The target was an anti-sigma factor antagonist: MNMNKNEKFTATTQVENGTCTVYLRGELDLSVAQDFRQVMEPLAVNEKQDLVMNLKDLKYIDSTGIGILLSILKTRHGMAAGFLVTEVPDQIQKLFDMTGIAKFFAAQENTQ

The starting antibody Fv, with its heavy chain (HC) and light chain (LC) each numbered sequentially: VH: QVQLQESGPGLVKPSQTLSLTCSFSGFSPDESDANDGWIRQPSGKGLEWLAYIAYSGKTSYNPSLKSRLTISKDTSKNQVSLKITSVTAADTAVYFCARTALPMRSYWGQGTLVTVSS VL: DIQMTQSTSSLSASVGDRVTITCRASQRIFIRLAWYQQKPGKAVKLLIYYISHLASGVPSRFSGSGSGTDYTLTISSLQQEDFATYFCQQSYNRTVTFGQGTKLEIK

Backbone model:
Amino acid sequence: MNMNKNEKFTATTQVENGTCTVYLRGELDLSVAQDFRQVMEPLAVNEKQDLVMNLKDLKYIDSTGIGILLSILKTRHGMAAGFLVTEVPDQIQKLFDMTGIAKFFAAQENTQ
Amino acid sequence: QVQLQESGPGLVKPSQTLSLTCSFSGFSPDESDANDGWIRQPSGKGLEWLAYIAYSGKTSYNPSLKSRLTISKDTSKNQVSLKITSVTAADTAVYFCARTALPMRSYWGQGTLVTVSS
Amino acid sequence: DIQMTQSTSSLSASVGDRVTITCRASQRIFIRLAWYQQKPGKAVKLLIYYISHLASGVPSRFSGSGSGTDYTLTISSLQQEDFATYFCQQSYNRTVTFGQGTKLEIK
Repeated sequence: MNMNKNEKFTATTQVENGTCTVYLRGELDLSVAQDFRQVMEPLAVNEKQDLVMNLKDLKYIDSTGIGILLSILKTRHGMAAGFLVTEVPDQIQKLFDMTGIAKFFAAQENTQ
Repeated sequence: QVQLQESGPGLVKPSQTLSLTCSFSGFSPDESDANDGWIRQPSGKGLEWLAYIAYSGKTSYNPSLKSRLTISKDTSKNQVSLKITSVTAADTAVYFCARTALPMRSYWGQGTLVTVSS
Repeated sequence: DIQMTQSTSSLSASVGDRVTITCRASQRIFIRLAWYQQKPGKAVKLLIYYISHLASGVPSRFSGSGSGTDYTLTISSLQQEDFATYFCQQSYNRTVTFGQGTKLEIK
């Protein structure tokens, strides 16, 4: 159900009305990457629902974590299945901008 | 510079098969994972989606036209093709090809007019 | 089939106006809603994807919103180059349907 790492990192899944939202909290790095891949693999290949990664409470992500998100994006695109990264904190967004990967994830929401 | 160029017969007689080809140029290697599709627009009308082919090879077709449509991809020629069998005057339209590449970039050709007339 | 309905076929407005264009889906399409702009002689351009996300290079005066089956495209301060036809598009469950289009004309 939920990713069962201690307080360092959690991935909480909610499925509602054809959308699977995964809430990331804490620090996503190499130490949790294998567990995170295992949790995400069945969600990534599920064509019958949209997949949303909510990063609101994510405090840190390294190159391994970014690589996992990019792998999910490629899988979803190849199935023509919806994938969206939302609520990216400022420090994480700055990292995405500096590394040139921001273009692979959703642009900032426009809420006018 | 990215370009999509539709190529088609211009004029097709009723009951024949309409064949269209889209040629892609100027895409970088990191845009090679692309999904391609065909859309048509009869004069003065809206857009009607016909088919797409994902880079995985999966295809999908407009259900109302499915029995008449075939989309295919030739990666060595960097081309995507559409065939529509048993055409009638209702198939007269401007035909567009389109590509969706990561990161959510959508590219459309200028369109090619196909007229079905005896 | 999922039908997309744009009840307004044309709309007149002046430069500087706030313009809202609406679109209704015949069933829930979740996040799979996009907006496109078509001008004569130009390639069709993606404006908004996933309901509210701006495509690359699209001015911030464009915004999208909606939920359930009702969606809107808003242009906050209309510019001369924004006179065009606007289509909504659904892509849920590997099918694609466009609305009929809304033509935005100079008043």

All structures and binding effects here came from computation rather than experiment.

The first candidate carried LC H53Y in CDR-L2, where histidine lay against target Leu84 and Ala106. Predicted affinity increased, and the swap was kept. Tyrosine held on to Leu84 and traded Ala106 for Ala107, Gln108 and Glu109, so its larger ring probably helped by covering the target's C-terminal tail. Elsewhere, HC Asp30 gained a salt bridge to target Lys103, while HC Leu102 lost touch with target Lys74.

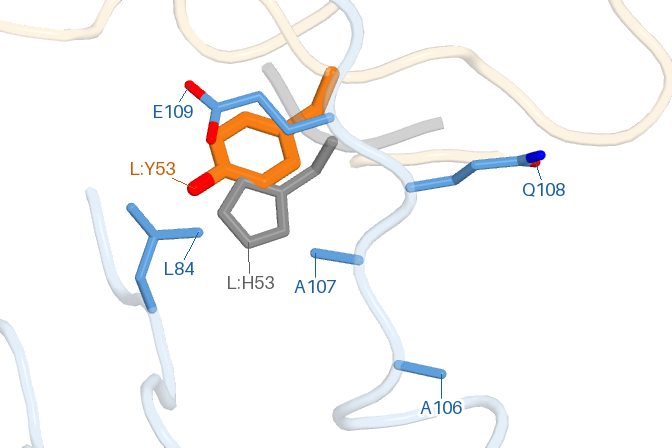
LC H53Y near target Leu84 and Ala106 to Glu109, with the old side chain gray, the new one orange and target residues blue. The close-ups each come from a single predicted structure, whose polar contacts are dashed; the text counts only contacts that most of the models share.

Next, LC Y53G removed the ring that rested on target Leu84 and Ala107 to Glu109. This was predicted to destabilize the complex. Glycine only grazed Ala107, the binder shifted, and the HC Asp30 salt bridge disappeared, suggesting that the ring had helped seat the antibody. Tyrosine stayed.

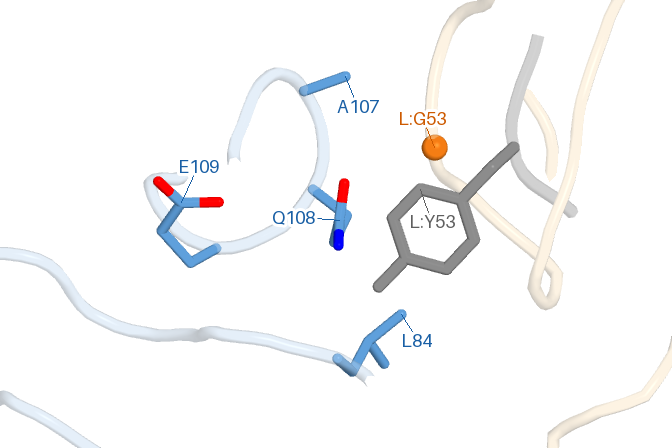
LC Y53G with target Leu84 and Ala107 to Glu109.

In CDR-L1, LC R28Y replaced an arginine that just brushed target Asn17. Predicted affinity was far lower than for the best design so far, and the swap was dropped. The variant could not be placed reliably on the target, and arginine's faint contact did not explain so large a loss.

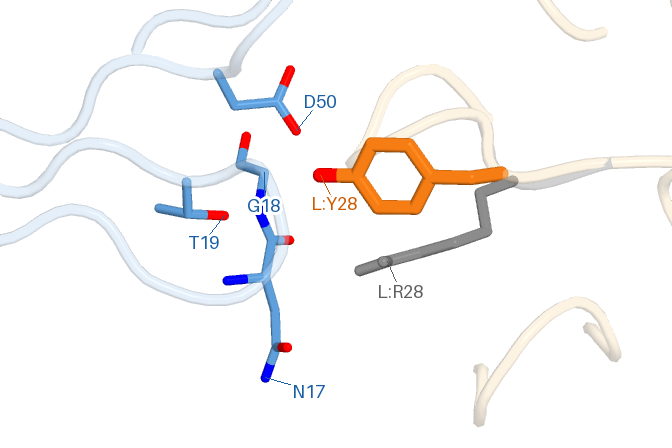
LC R28Y laid onto the earlier design's pose, near target Asn17, Gly18, Thr19 and Asp50.

HC N35S shortened a CDR-H1 asparagine that leaned on His77, in a target helix, and hydrogen-bonded to its backbone. The swap was predicted to diminish binding and was discarded. Serine hardly touched His77; although also polar, it was probably too short to make the same bond.

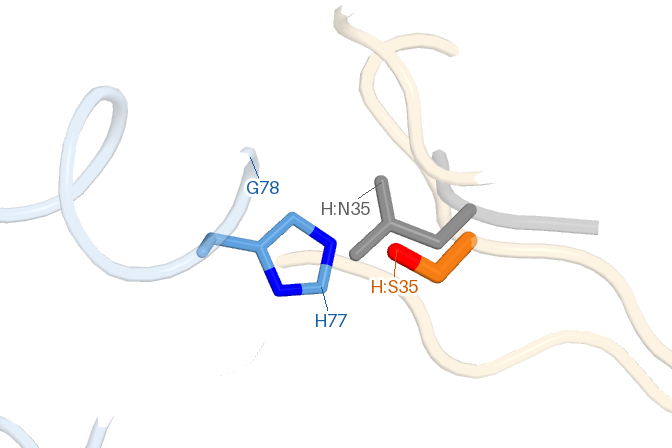
HC N35S beside target His77 and Gly78.

LC R32K changed a CDR-L1 arginine that formed a salt bridge with target Asp50 and touched Ala81. Predicted affinity decreased, so arginine remained. Lysine hydrogen-bonded to the backbone of target Ala80 but made neither earlier contact. Positive charge alone seemed insufficient, perhaps because arginine's broad guanidinium group met the carboxylate more easily.

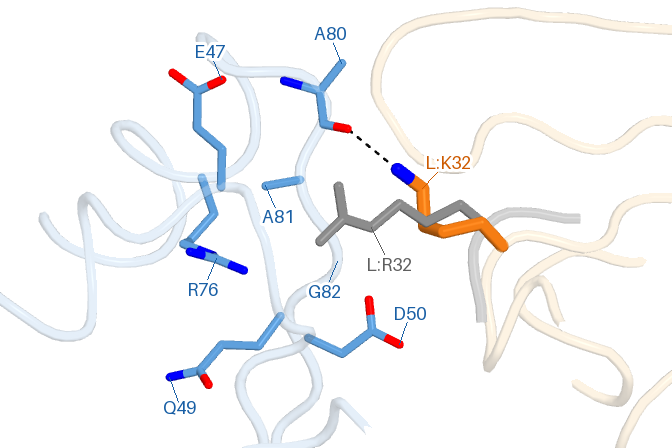
LC R32K with target Asp50, Ala80, Ala81 and Gly82.

With LC R28F, phenylalanine took the place of the arginine skimming target Asn17. It was predicted to be damaging and was set aside. The ring touched Asn17 just as faintly, leaving the result unexplained by contacts. Since both aromatics fared worse, this peripheral site may have preferred a flexible, charged residue.

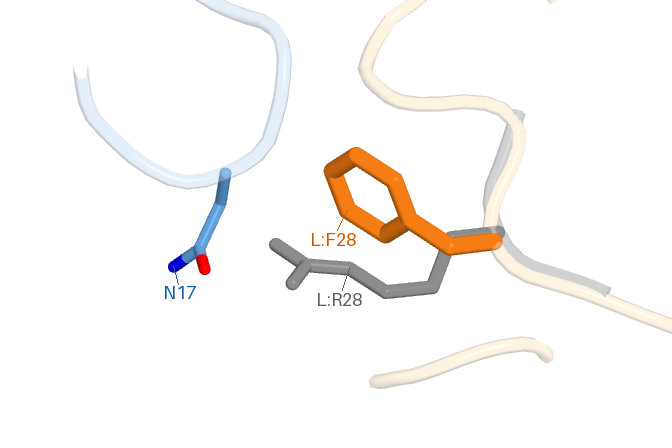
LC R28F near target Asn17, with the old binder laid onto the new pose.

Another candidate, LC Y53K, exchanged the tyrosine spanning target Leu84 and Ala107 to Glu109 for lysine. Its predicted affinity was lower, and tyrosine was retained. Lysine reached Leu84 and Ala106 but missed the rest of the tail, and the HC Asp30 salt bridge was lost. A slender chain probably could not supply the ring's flat packing surface.

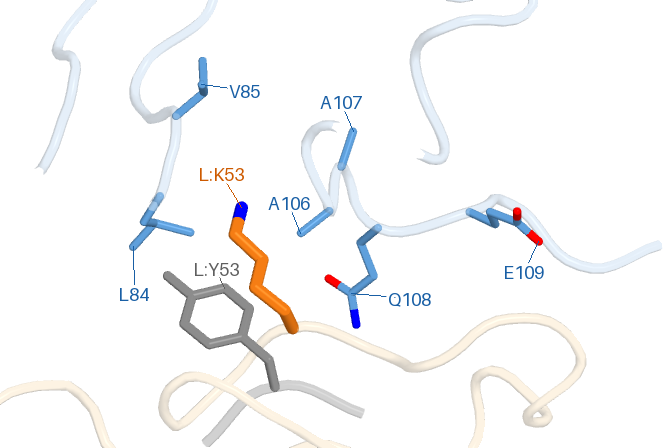
LC Y53K with target Leu84, Val85 and Ala106 to Glu109.

LC N93Q lengthened a CDR-L3 asparagine that had no lasting contact with the target. The swap was predicted to destabilize the complex and was not adopted. Glutamine found no partner either, although LC Tyr53 traded target Ala107 for Ala106. That small rearrangement offered no clear explanation.

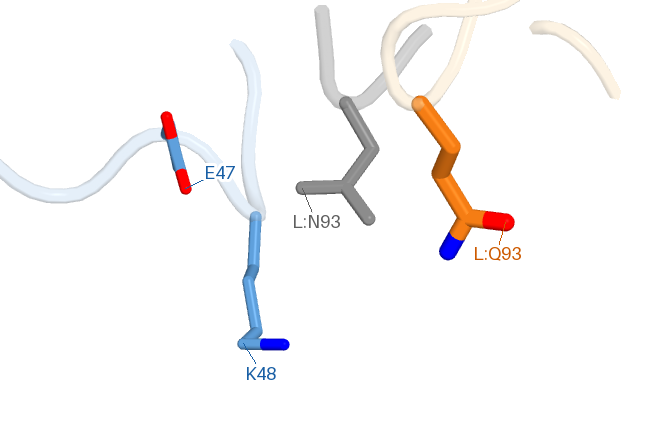
LC N93Q with target Glu47 and Lys48.

LC N93K put a positive charge at the same noncontacting position. Predicted affinity decreased, leaving asparagine in place. Lysine did not engage the target, while HC Asp30 lost its bridge to target Lys103 and LC Phe30 parted from target Gly18. Asparagine may have supported the loop's shape, which would fit both replacements, but the contacts did not establish this.

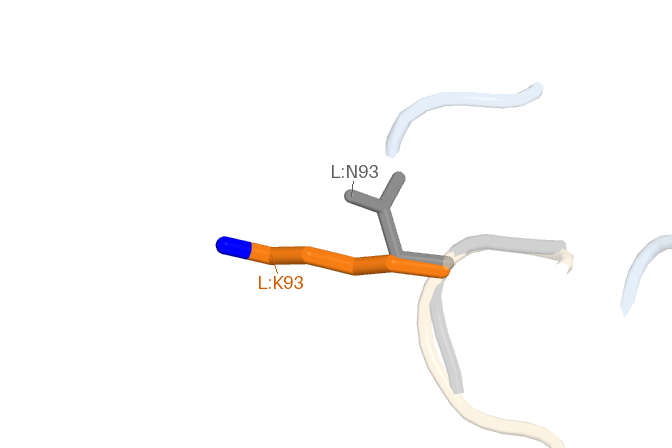
LC N93K, with the old binder laid onto the new pose and no target residue close enough to draw.

In CDR-H3, HC P103S replaced a proline that, in the best design so far, made no persistent target contact. This was predicted to boost binding greatly, and it was carried forward. Serine settled against target Lys103, and neighboring HC Leu102 regained target Lys74. Removing proline's backbone constraint plausibly let the loop fit both target helices more closely.

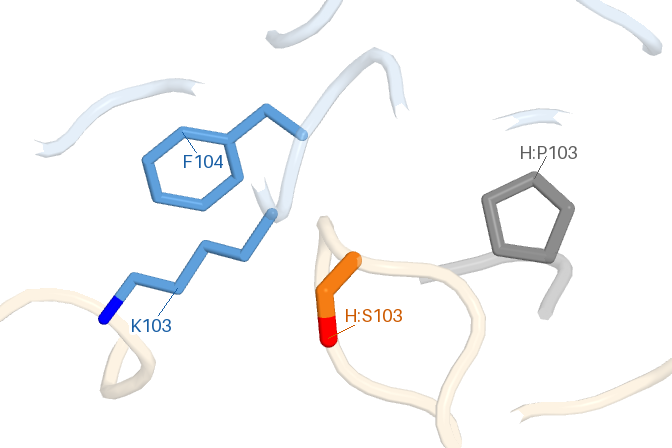
HC P103S near target Lys103 and Phe104, with the old binder laid onto the new pose.

On that background, LC F30Q changed a CDR-L1 phenylalanine lying against target Asn17 and Gly18. Predicted affinity was higher, making this the best design so far. Glutamine kept Gly18, contacted target Asp50 and hydrogen-bonded to its backbone, while HC Lys58 picked up target Met79. These polar target loops seemed to suit a flexible side chain that could reach Asp50.

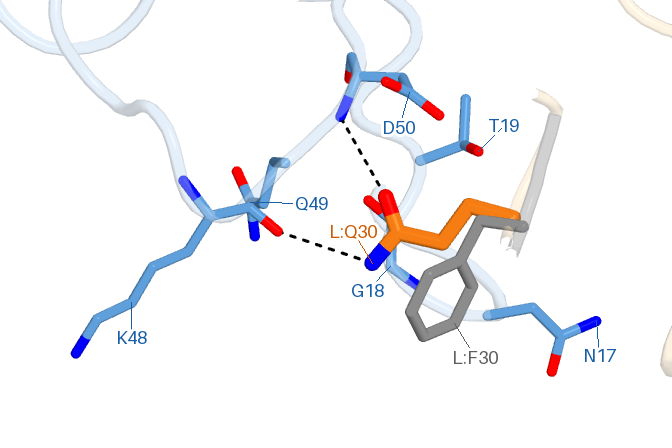
LC F30Q with target Asn17, Gly18 and Asp50.

LC Q30L then removed the amide that bonded to the target Asp50 backbone beside Gly18. The swap was predicted to be tolerated, with no clear gain, so glutamine stayed. Leucine nestled against target Gly18, Gln49 and Asp50. Nearby, LC Ile31 gained target Leu84, and LC Arg32 switched its backbone partners from target Ala80 to Glu47 and Gln49. Glutamine's hydrogen bond thus appeared replaceable by packing and local adjustment.

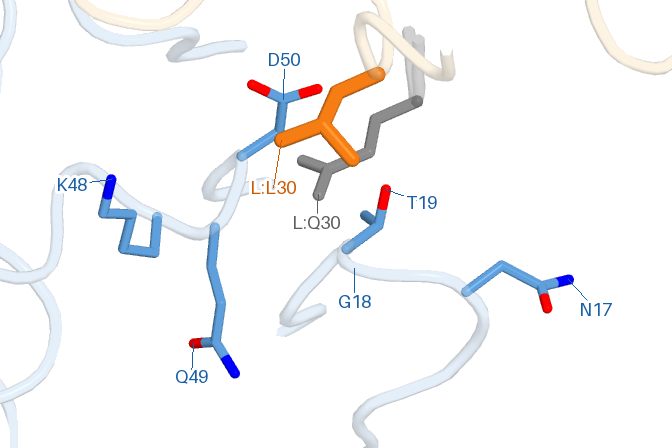
LC Q30L with target Gly18, Gln49 and Asp50.

HC L102G stripped away a CDR-H3 side chain tucked among target Leu73, Lys74, His77 and Phe104. This was predicted to diminish binding, and leucine was kept. Glycine's backbone hydrogen-bonded to His77, but that probably could not repay the lost hydrophobic packing. HC Ala54 and Lys58 also lost contact with target Gly78 and Met79, respectively.

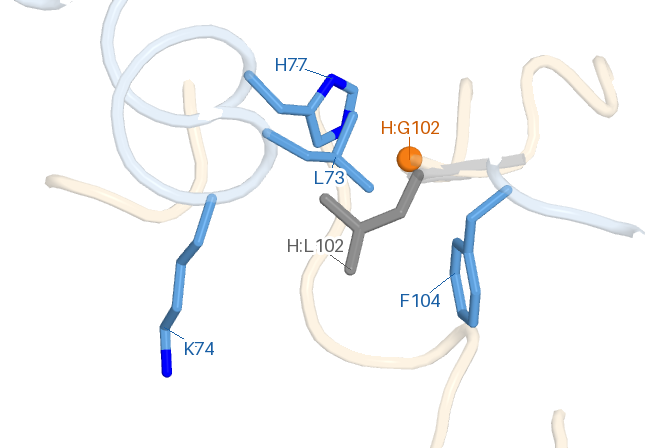
HC L102G among target Leu73, Lys74, His77 and Phe104.

In CDR-L3, LC R94G removed an arginine salt-bridged to target Glu47. Predicted affinity was about unchanged, and the swap was not taken up. Glycine made no consistent contact, while HC Lys58 gained a hydrogen bond to the target Met79 backbone. Because that lysine also paired with Glu47, the arginine may have been redundant.

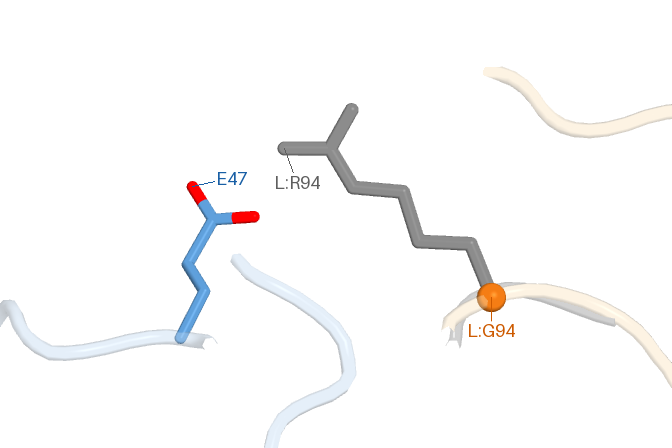
LC R94G beside target Glu47.

HC K58R altered that CDR-H2 lysine, which bridged to target Glu47 and rested on Met79. The candidate was predicted to bind about as well as the best design so far, so lysine remained. Arginine preserved both contacts and added a hydrogen bond to the Met79 backbone, suggesting that either cation served and the extra bond added little.

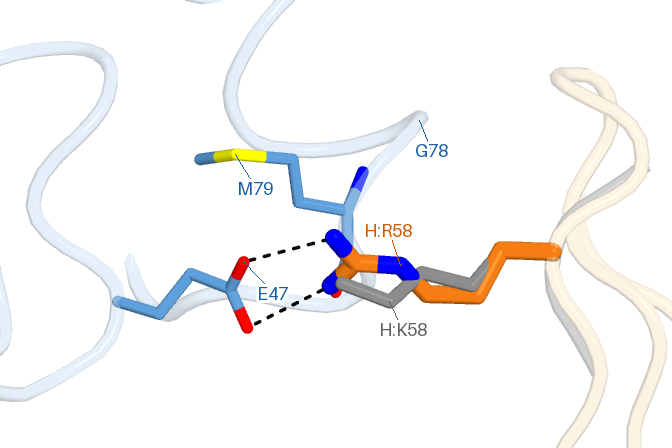
HC K58R with target Glu47, Gly78 and Met79.

LC Y53R placed arginine where tyrosine covered target Leu84 and Ala107 to Glu109. Predicted affinity decreased, and tyrosine was kept. Arginine retained most of that packing and hydrogen-bonded to target Thr86 and the Ala107 backbone, but it missed Gln108, and LC Leu54 lost its packing with target Asn110. As with the other residues tried here, a poorer fit along the tail was the likely cost.

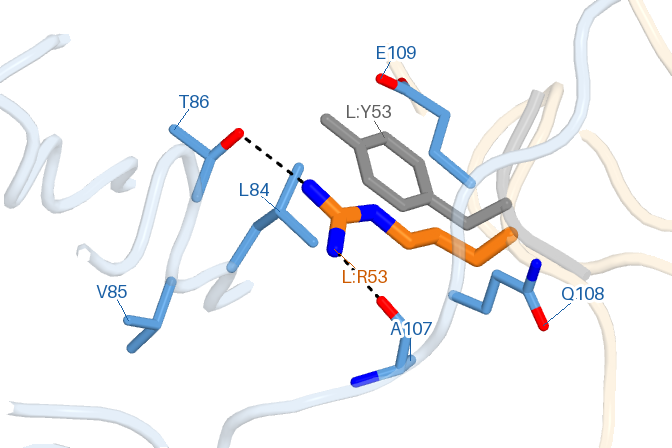
LC Y53R with target Leu84, Thr86 and Ala107 to Glu109.

The best design overall combined LC H53Y, HC P103S and LC F30Q, and had far higher predicted affinity than the start: VH: QVQLQESGPGLVKPSQTLSLTCSFSGFSPDESDANDGWIRQPSGKGLEWLAYIAYSGKTSYNPSLKSRLTISKDTSKNQVSLKITSVTAADTAVYFCARTALSMRSYWGQGTLVTVSS VL: DIQMTQSTSSLSASVGDRVTITCRASQRIQIRLAWYQQKPGKAVKLLIYYISYLASGVPSRFSGSGSGTDYTLTISSLQQEDFATYFCQQSYNRTVTFGQGTKLEIK

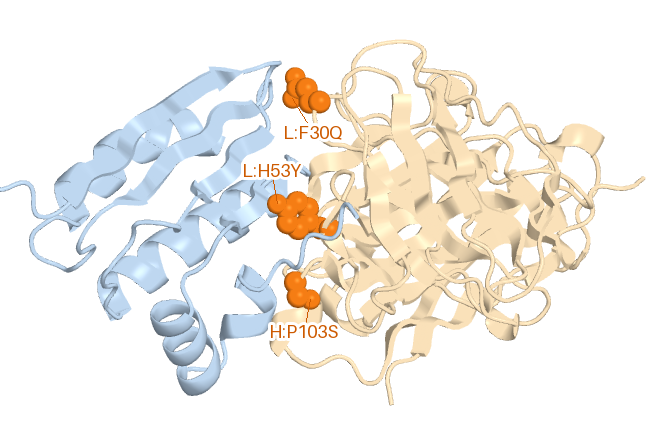
The whole final complex, with the target pale blue, the binder pale orange and side chains differing from the start as orange spheres.

Against the target's helices, the predictions favored a hydrophobic leucine at HC 102, serine over proline at HC 103, and an asparagine at HC 35 that reached the target His77 backbone. Around target Asp50, they favored arginine at LC 32 and glutamine or leucine at LC 30. Between target Leu84 and the tail, tyrosine at LC 53 beat every alternative tried. Target Glu47 accepted lysine or arginine at HC 58, while its bridge to LC Arg94 appeared optional. HC Tyr55, HC Ser56 and LC Tyr50 also bonded to target backbone, and the LC framework held the tail around target Asn110, but those positions went untested.

The predictions argued against glycine at the packing sites, serine at HC 35, lysine at LC 32, cations at LC 53, aromatics at LC 28, and glutamine or lysine at LC 93. They did not reward trading well-fitted packing at HC 102 or LC 53 for extra hydrogen bonds.